Designing a minibinder for the G domain of IF-2

The surface covered by this binder runs across several strands, the neighboring loops and a helix in the tr-type G domain of translation initiation factor IF-2 from Pelagibacter ubique. It mixes hydrophobic side chains with charged groups and exposed backbone.

The target sequence is: NRPPIVTVMGHVDHGKTSVLDVLRSANVVSGEFGGITQHIGAYQIQHESNKLTFIDTPGHAAFTEMRARGSKLTDVVVLVVAADDGVKPQTIESIKHAKAANVPIVVAINKCDLPEADPQKIKNQLLEYELIAEDLSGDTLMVEISAKNKKNLDKLVESIVLQAEILD

The binder has 65 residues and meets the target with an N-terminal loop and two helices. Its starting sequence is: QKWFTKEDLEDLKIWSILEVKEAKKYLDEVENEDLSEEERKEKLRIAEHSLQIARNLMEVVIKFQ

Folding the sequences together gives this model.
Amino acid sequence: NRPPIVTVMGHVDHGKTSVLDVLRSANVVSGEFGGITQHIGAYQIQHESNKLTFIDTPGHAAFTEMRARGSKLTDVVVLVVAADDGVKPQTIESIKHAKAANVPIVVAINKCDLPEADPQKIKNQLLEYELIAEDLSGDTLMVEISAKNKKNLDKLVESIVLQAEILD
Amino acid sequence: QKWFTKEDLEDLKIWSILEVKEAKKYLDEVENEDLSEEERKEKLRIAEHSLQIARNLMEVVIKFQ
Repeated sequence: NRPPIVTVMGHVDHGKTSVLDVLRSANVVSGEFGGITQHIGAYQIQHESNKLTFIDTPGHAAFTEMRARGSKLTDVVVLVVAADDGVKPQTIESIKHAKAANVPIVVAINKCDLPEADPQKIKNQLLEYELIAEDLSGDTLMVEISAKNKKNLDKLVESIVLQAEILD
Repeated sequence: QKWFTKEDLEDLKIWSILEVKEAKKYLDEVENEDLSEEERKEKLRIAEHSLQIARNLMEVVIKFQ
């Protein structure tokens, strides 16, 4: 009966905070360079007739322990990976914890506006962690976005809603 | 429609406690282990981050109780 709860995870400086800010406001949030934006609490967005509740919880060990205690708090994990930087240690940690908790992952490949961005390389790197994009005949939803330029954010929300509906 | 069930709020409280425990774990390692400068700074950064998460989760609990 409550809207799906979404947790955003990812490596520092890959734009996790910027993605949360843009999704929260639906307006352009100026890109934040060199830091983590301190956005606190939970917020809800609405896409058509569907609502999603977002909380920011990067504590991976606590996440796994809560699921082991039978918590159903998180329904979908959004994994943010920067297209110019790739899979990093916190990315791998996030994948491990989400998989251990049996929570499905939607990948947001961020910073696709940058000239160094290589989204296909990111998709290939994620194969090593058994996250296989649909265009590679897998079942992991992956969306190429730019939080800075507000590009493809609607497609990210659609993918999150779709993933949450499959769980039911 | 409610954003969180009563059970969700209890889970958020417990999660906040776990993040505090995580921070304490890393602070204990900083105090009790021979660490390189880089290891020490990384553990302090992780501890600080865990405390920020705990703070944020409790703000949600307070807001929605």

All structures and binding effects described here, however plausible, are computed predictions and have not been measured. Each trial makes one edit to the running best, initially the starting design.

Trial 1, W3H, is predicted to bind worse. In the binder's N-terminal loop, tryptophan lies against target strand residues A42, Y43 and Q44 and hydrogen-bonds to Q44. Histidine keeps that bond but rests against target E32 and F33 instead. This suggests that the broad ring's coverage of the strand matters beyond the hydrogen bond, and W3 stays.

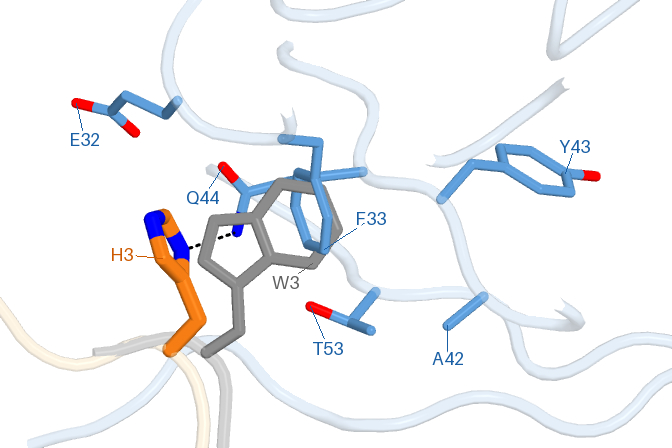
W3H, with the old side chain gray, the new one orange and target residues, including F33, Y43 and Q44, blue. Only one of the repeated predictions is pictured each time, with dashes for its possible hydrogen bonds; the text follows the consensus of the predictions, so the two can differ.

Trial 2, E19M, is predicted to be neutral. This glutamate in the binder's first helix only grazes target G59 and A62, and methionine only grazes A62. With neither side chain well engaged, there seems little to gain or lose, and the edit is not kept.

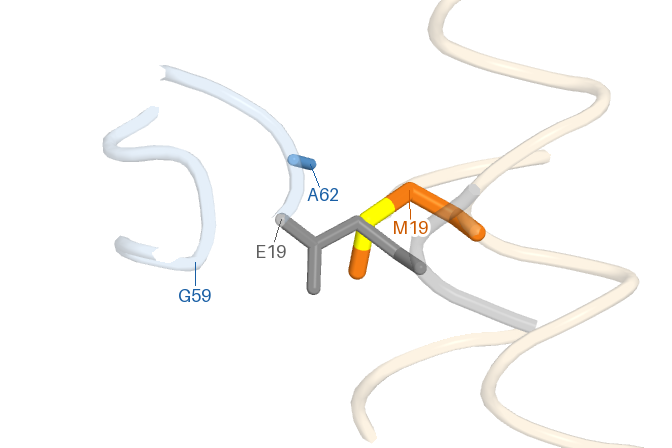
E19M beside target G59 and A62.

In trial 3, F4W is predicted to be tolerated, without benefit. The loop phenylalanine already covers target strand residues I5, T53 and I55. Tryptophan keeps these and reaches target A42, while some contacts elsewhere disappear. Either aromatic ring appears to suit this largely nonpolar patch, and F4 remains.

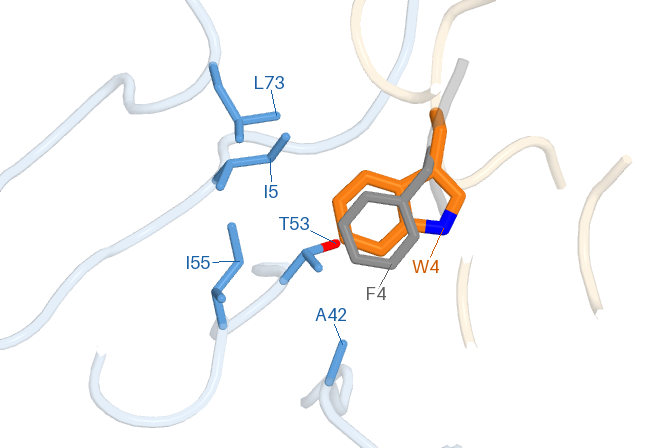
F4W among target I5, A42, T53 and I55.

With V60Q in trial 4, the design is about as likely to bind, by the model. Valine in the second helix touches target G41 and A42, whereas glutamine retains only A42. Nearby, binder N56 and E59 gain hydrogen bonds to the target, perhaps offsetting lost packing. The running best is unchanged.

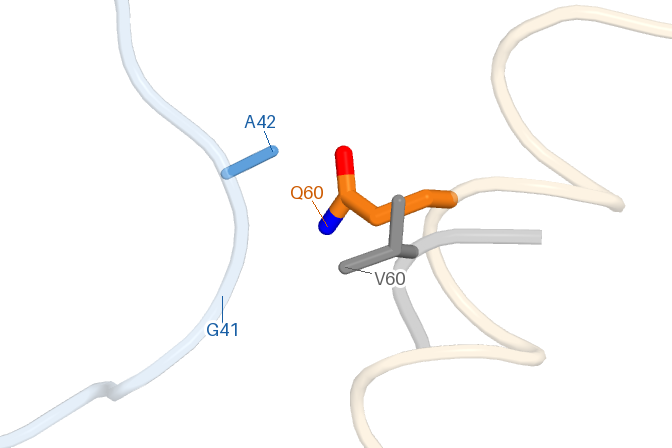
V60Q next to target G41 and A42.

Trial 5, N56V, is computed to be neither favorable nor unfavorable. At this second-helix position, asparagine lies against target I40 and valine against the adjacent G41. Exchanging one loop contact for another apparently brings no net gain, so N56 stays.

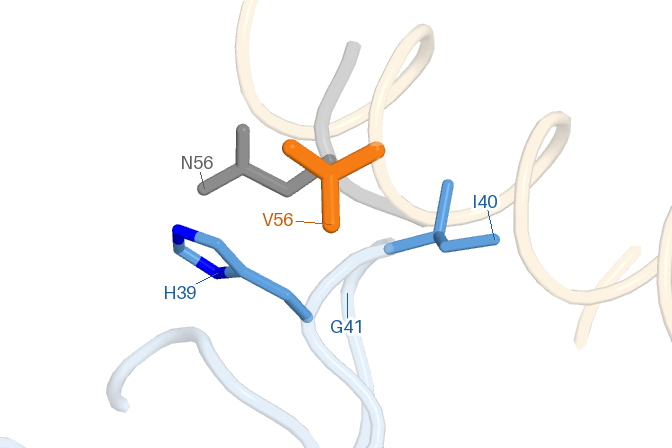
N56V with target H39, I40 and G41.

T5Q, in trial 6, is predicted to be neutral. Threonine in the binder's loop scarcely reaches target R2, while the longer glutamine settles against it. Other contacts rearrange, with binder W15 gaining target I55 but losing F63 and M66. An added contact need not improve the whole interface, and the edit is dropped.

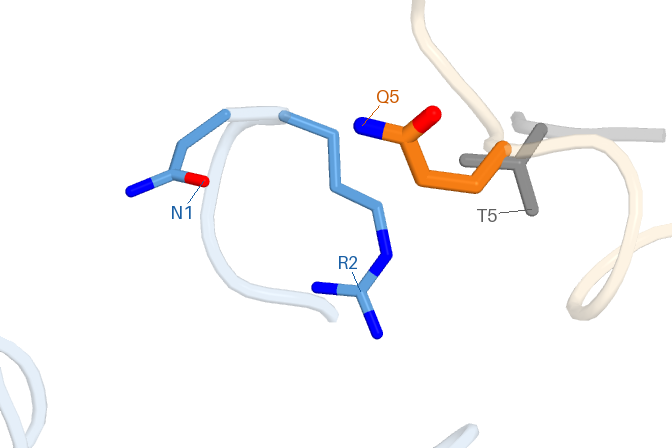
T5Q near target N1 and R2.

Trial 7, L18S, is predicted to bind about as well as the running best. Leucine in the first helix spans target A62, E65 and M66, while the small, polar serine reaches only M66. New hydrogen bonds from binder D11 to the backbone of target K72 and L73 may compensate. L18 is retained.

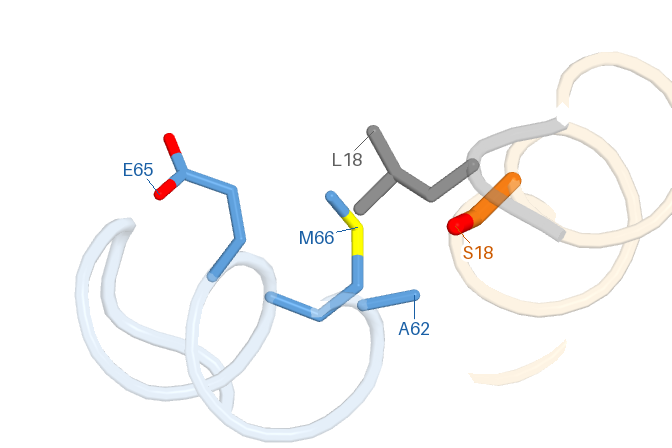
L18S facing target A62, E65 and M66.

In trial 8, W3Q is predicted to be deleterious. Glutamine hydrogen-bonds to target T53 but gives up tryptophan's contacts with target A42, Y43 and Q44. Both smaller, more polar replacements lose this strand packing, which supports the inference that a large ring is useful here. The starting design remains the running best.

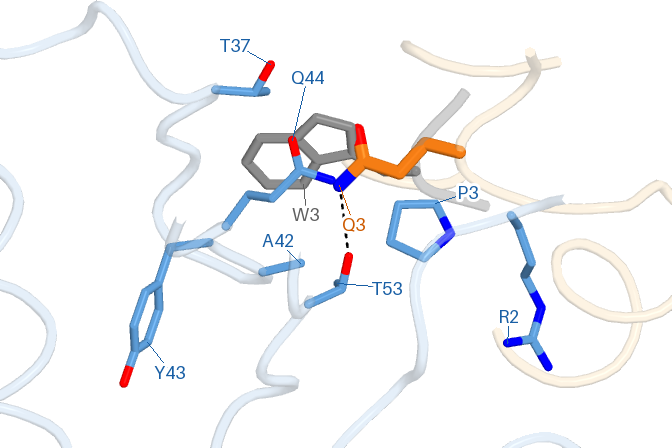
W3Q with target A42, Y43, Q44 and T53.

Trial 9, W15L, is predicted to bind better. Tryptophan in the first helix contacts target T57, A62, F63, M66 and L73. Leucine keeps A62 and M66, adds P58 and releases the rest. A compact hydrophobic side chain may fit more easily where the target's loop meets its helix, even though it touches less of the surface. W15L is carried forward.

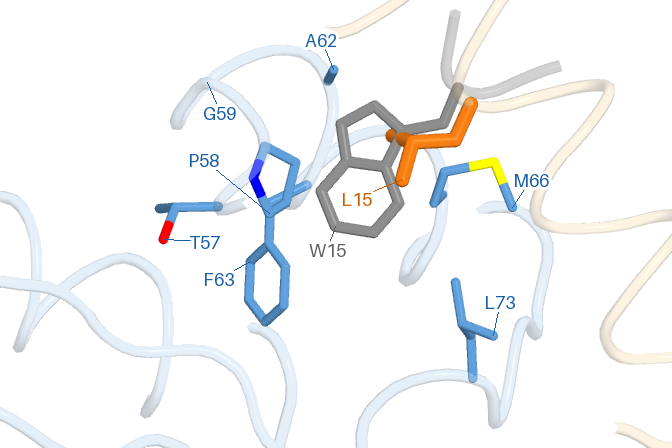
W15L amid target P58, A62, F63, M66 and L73.

A23G, in trial 10, is predicted to be tolerated but no better. Neither residue at this first-helix position makes a lasting contact with the target. Glycine generally destabilizes helices, but no such cost is evident in this comparison. The running best keeps alanine.

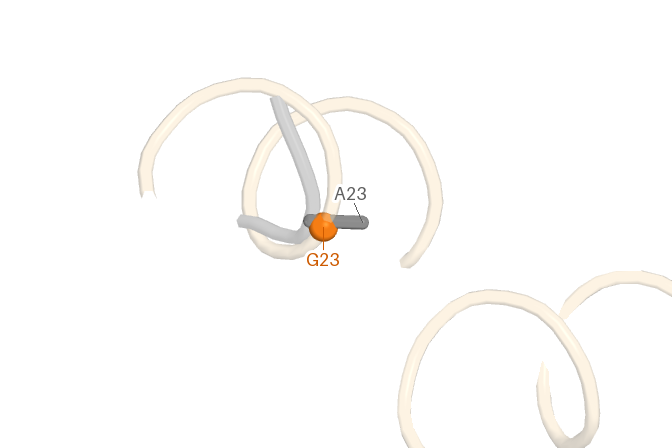
A23G, with no target residue close enough to be drawn.

In trial 11, E59M is computed to be favorable. Both side chains reach from the second helix to target I40, but methionine offers that hydrophobic residue a nonpolar partner in place of a charged one. Binder V60 also gains contact with I40, and binder N56 forms a backbone-to-backbone hydrogen bond with target G41. A closer fit along this loop plausibly explains the gain, and the running best becomes W15L/E59M.

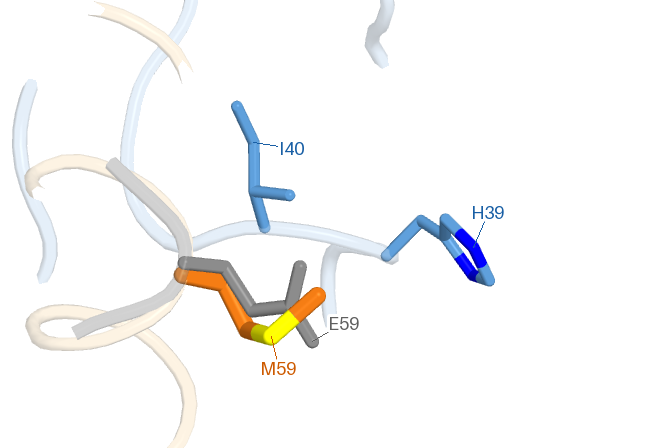
E59M beside target H39 and I40.

Trial 12 applies E19M to this running best, and the design is less likely to bind, by the model. Binder E19 now hydrogen-bonds to the backbone of target G59. Methionine lies against target P58 and G59 but loses that bond, and the bond between binder N56 and target G41 also disappears. The edit is discarded. Its earlier neutrality probably reflects a background in which E19 had no such bond to lose.

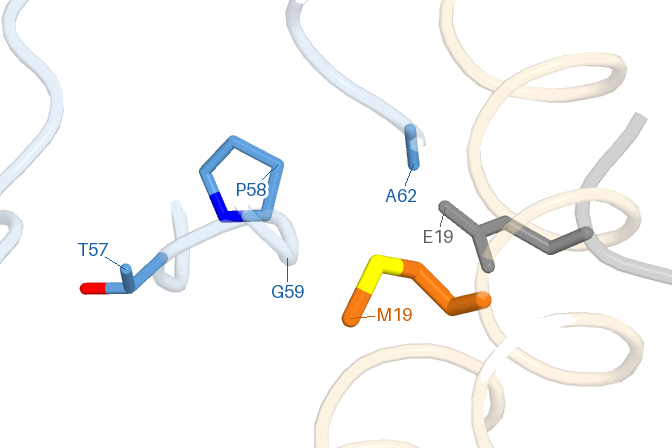
E19M near target P58, G59 and A62.

Trial 13, E19Y, is predicted to be advantageous. Tyrosine also gives up the bond to target G59, but it hydrogen-bonds to the backbone of target H60 and lies against P58 and M66. A ring with a hydroxyl can supply both packing and a polar anchor, which may be what separates it from methionine. The binder also shifts on the target, so the gain may not be wholly local. The running best is now W15L/E19Y/E59M.

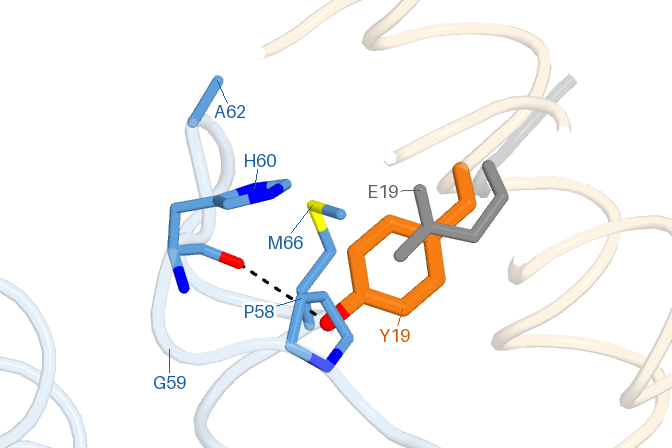
E19Y with target P58, G59, H60 and M66.

With L15N in trial 14, the design is predicted to bind far worse. In the shifted pose, leucine rests on target M66 and R69, while asparagine keeps only M66. Placing a polar amide here probably costs hydration without a compensating hydrogen bond. Binder W3 also loses target T37, H39 and A42, suggesting a wider disturbance. L15 stays.

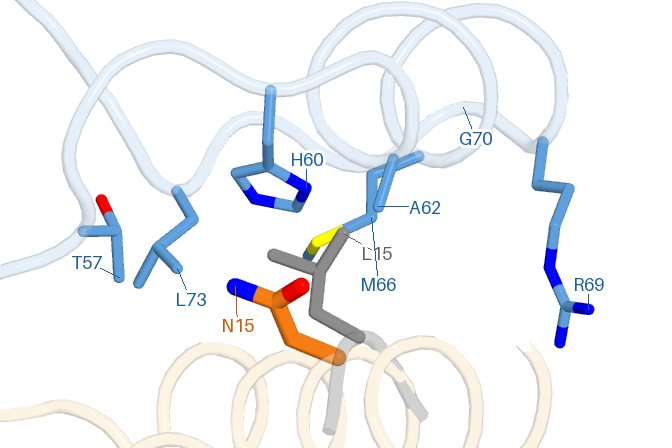
L15N among target A62, M66, R69 and L73.

Trial 15, L18M, is computed to be unfavorable. Methionine retains leucine's contacts with target E65 and M66 and adds A62, so local contacts do not explain the result. The pose moves and binder W3 leaves target T37 and H39, which may contribute. The edit is not kept.

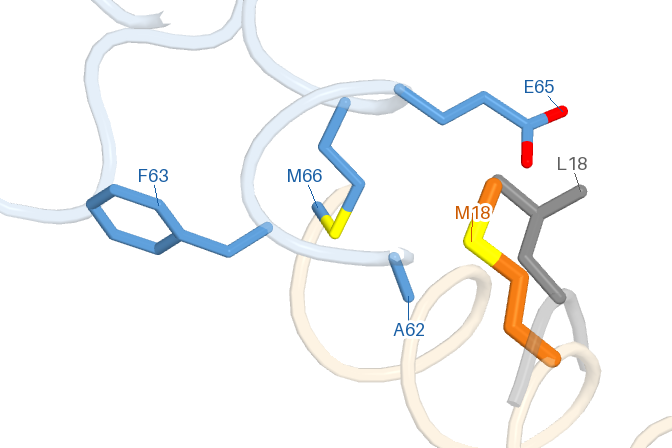
L18M facing target A62, E65 and M66.

In trial 16, Y19G is predicted to be damaging. Glycine only brushes target P58, the contact with target M66 and the bond to H60 vanish, and the binder repositions. This supports a direct role for the tyrosine side chain, although glycine may also loosen the helix. Y19 remains.

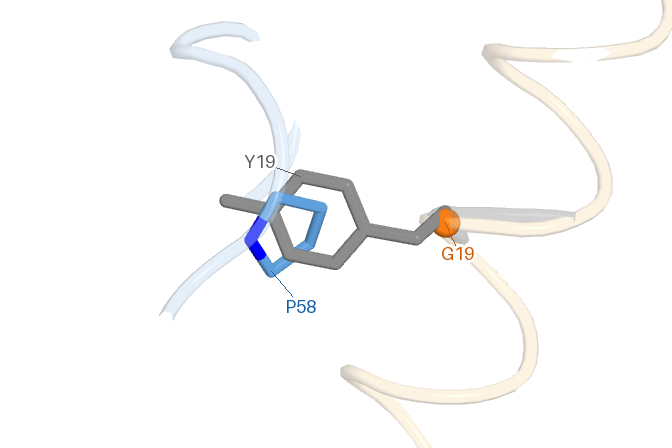
Y19G near target P58, with the old binder laid onto the new pose.

Trial 17, T5D, is predicted to be neutral. Aspartate could in principle pair with target R2, but like threonine it hardly reaches the arginine. Binder R45 gains a hydrogen bond to target Q90 without evident benefit, and the running best is unchanged.

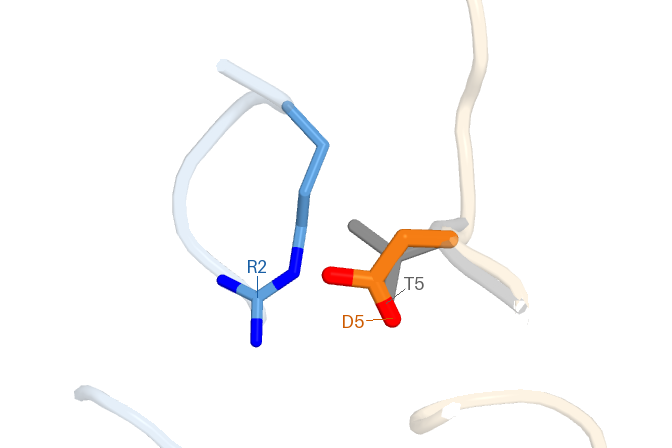
T5D beside target R2.

R45K, in trial 18, makes the design less likely to bind, by the model. Arginine in the second helix lies against target Q90 and forms a salt bridge with E93, whereas lysine holds no persistent contact. Both are positive, so arginine's reach and broad guanidinium group probably make the difference. R45 is kept.

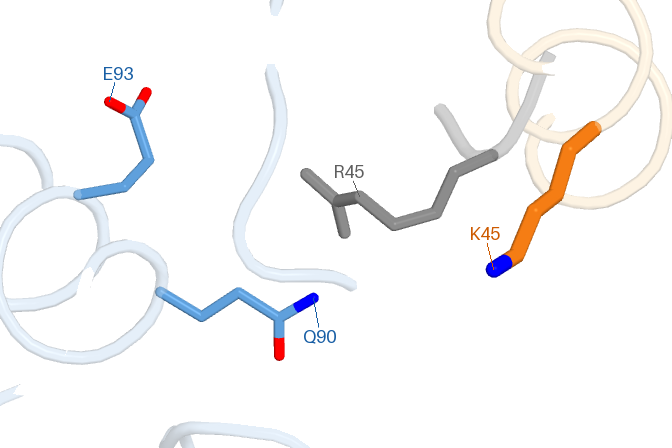
R45K with target Q90 and E93.

The overall best design is W15L/E19Y/E59M. It is predicted to bind far better than the start, with moderate confidence in the modelled interface.

Its sequence is: QKWFTKEDLEDLKILSILYVKEAKKYLDEVENEDLSEEERKEKLRIAEHSLQIARNLMMVVIKFQ

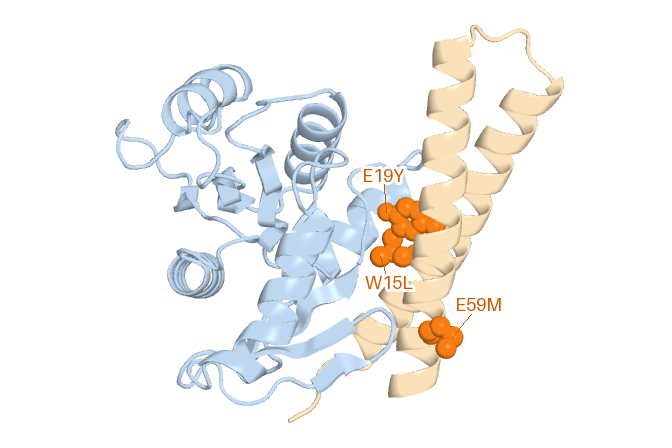
The final complex, with the target pale blue, the binder pale orange and the side chains of W15L/E19Y/E59M as orange spheres.

Against this target, the predictions favor hydrophobic side chains of suitable size, supported by well-placed polar groups. In the binder's loop, they favor tryptophan at position 3 over the target strand from A42 to Q44, and accept either phenylalanine or tryptophan at 4. In the first helix, they favor a compact leucine at 15 against target M66 and R69, and a tyrosine at 19 that both packs and bonds to the target backbone. In the second helix, they favor methionine at 59 beside target I40 and arginine at 45 paired with target E93. Modelled salt bridges also join binder D8 to target R2 and binder D11 to target R69 and K72, though no edit tests them.

The predictions disfavor histidine or glutamine at binder position 3, bulky tryptophan and especially polar asparagine at 15, methionine at 18, glycine or methionine at 19 once that position engages the target backbone, and lysine at 45. The edits tried at 5, 23, 56 and 60 make little computed difference, but as position 19 shows, such tolerance can change as the rest of the binder changes.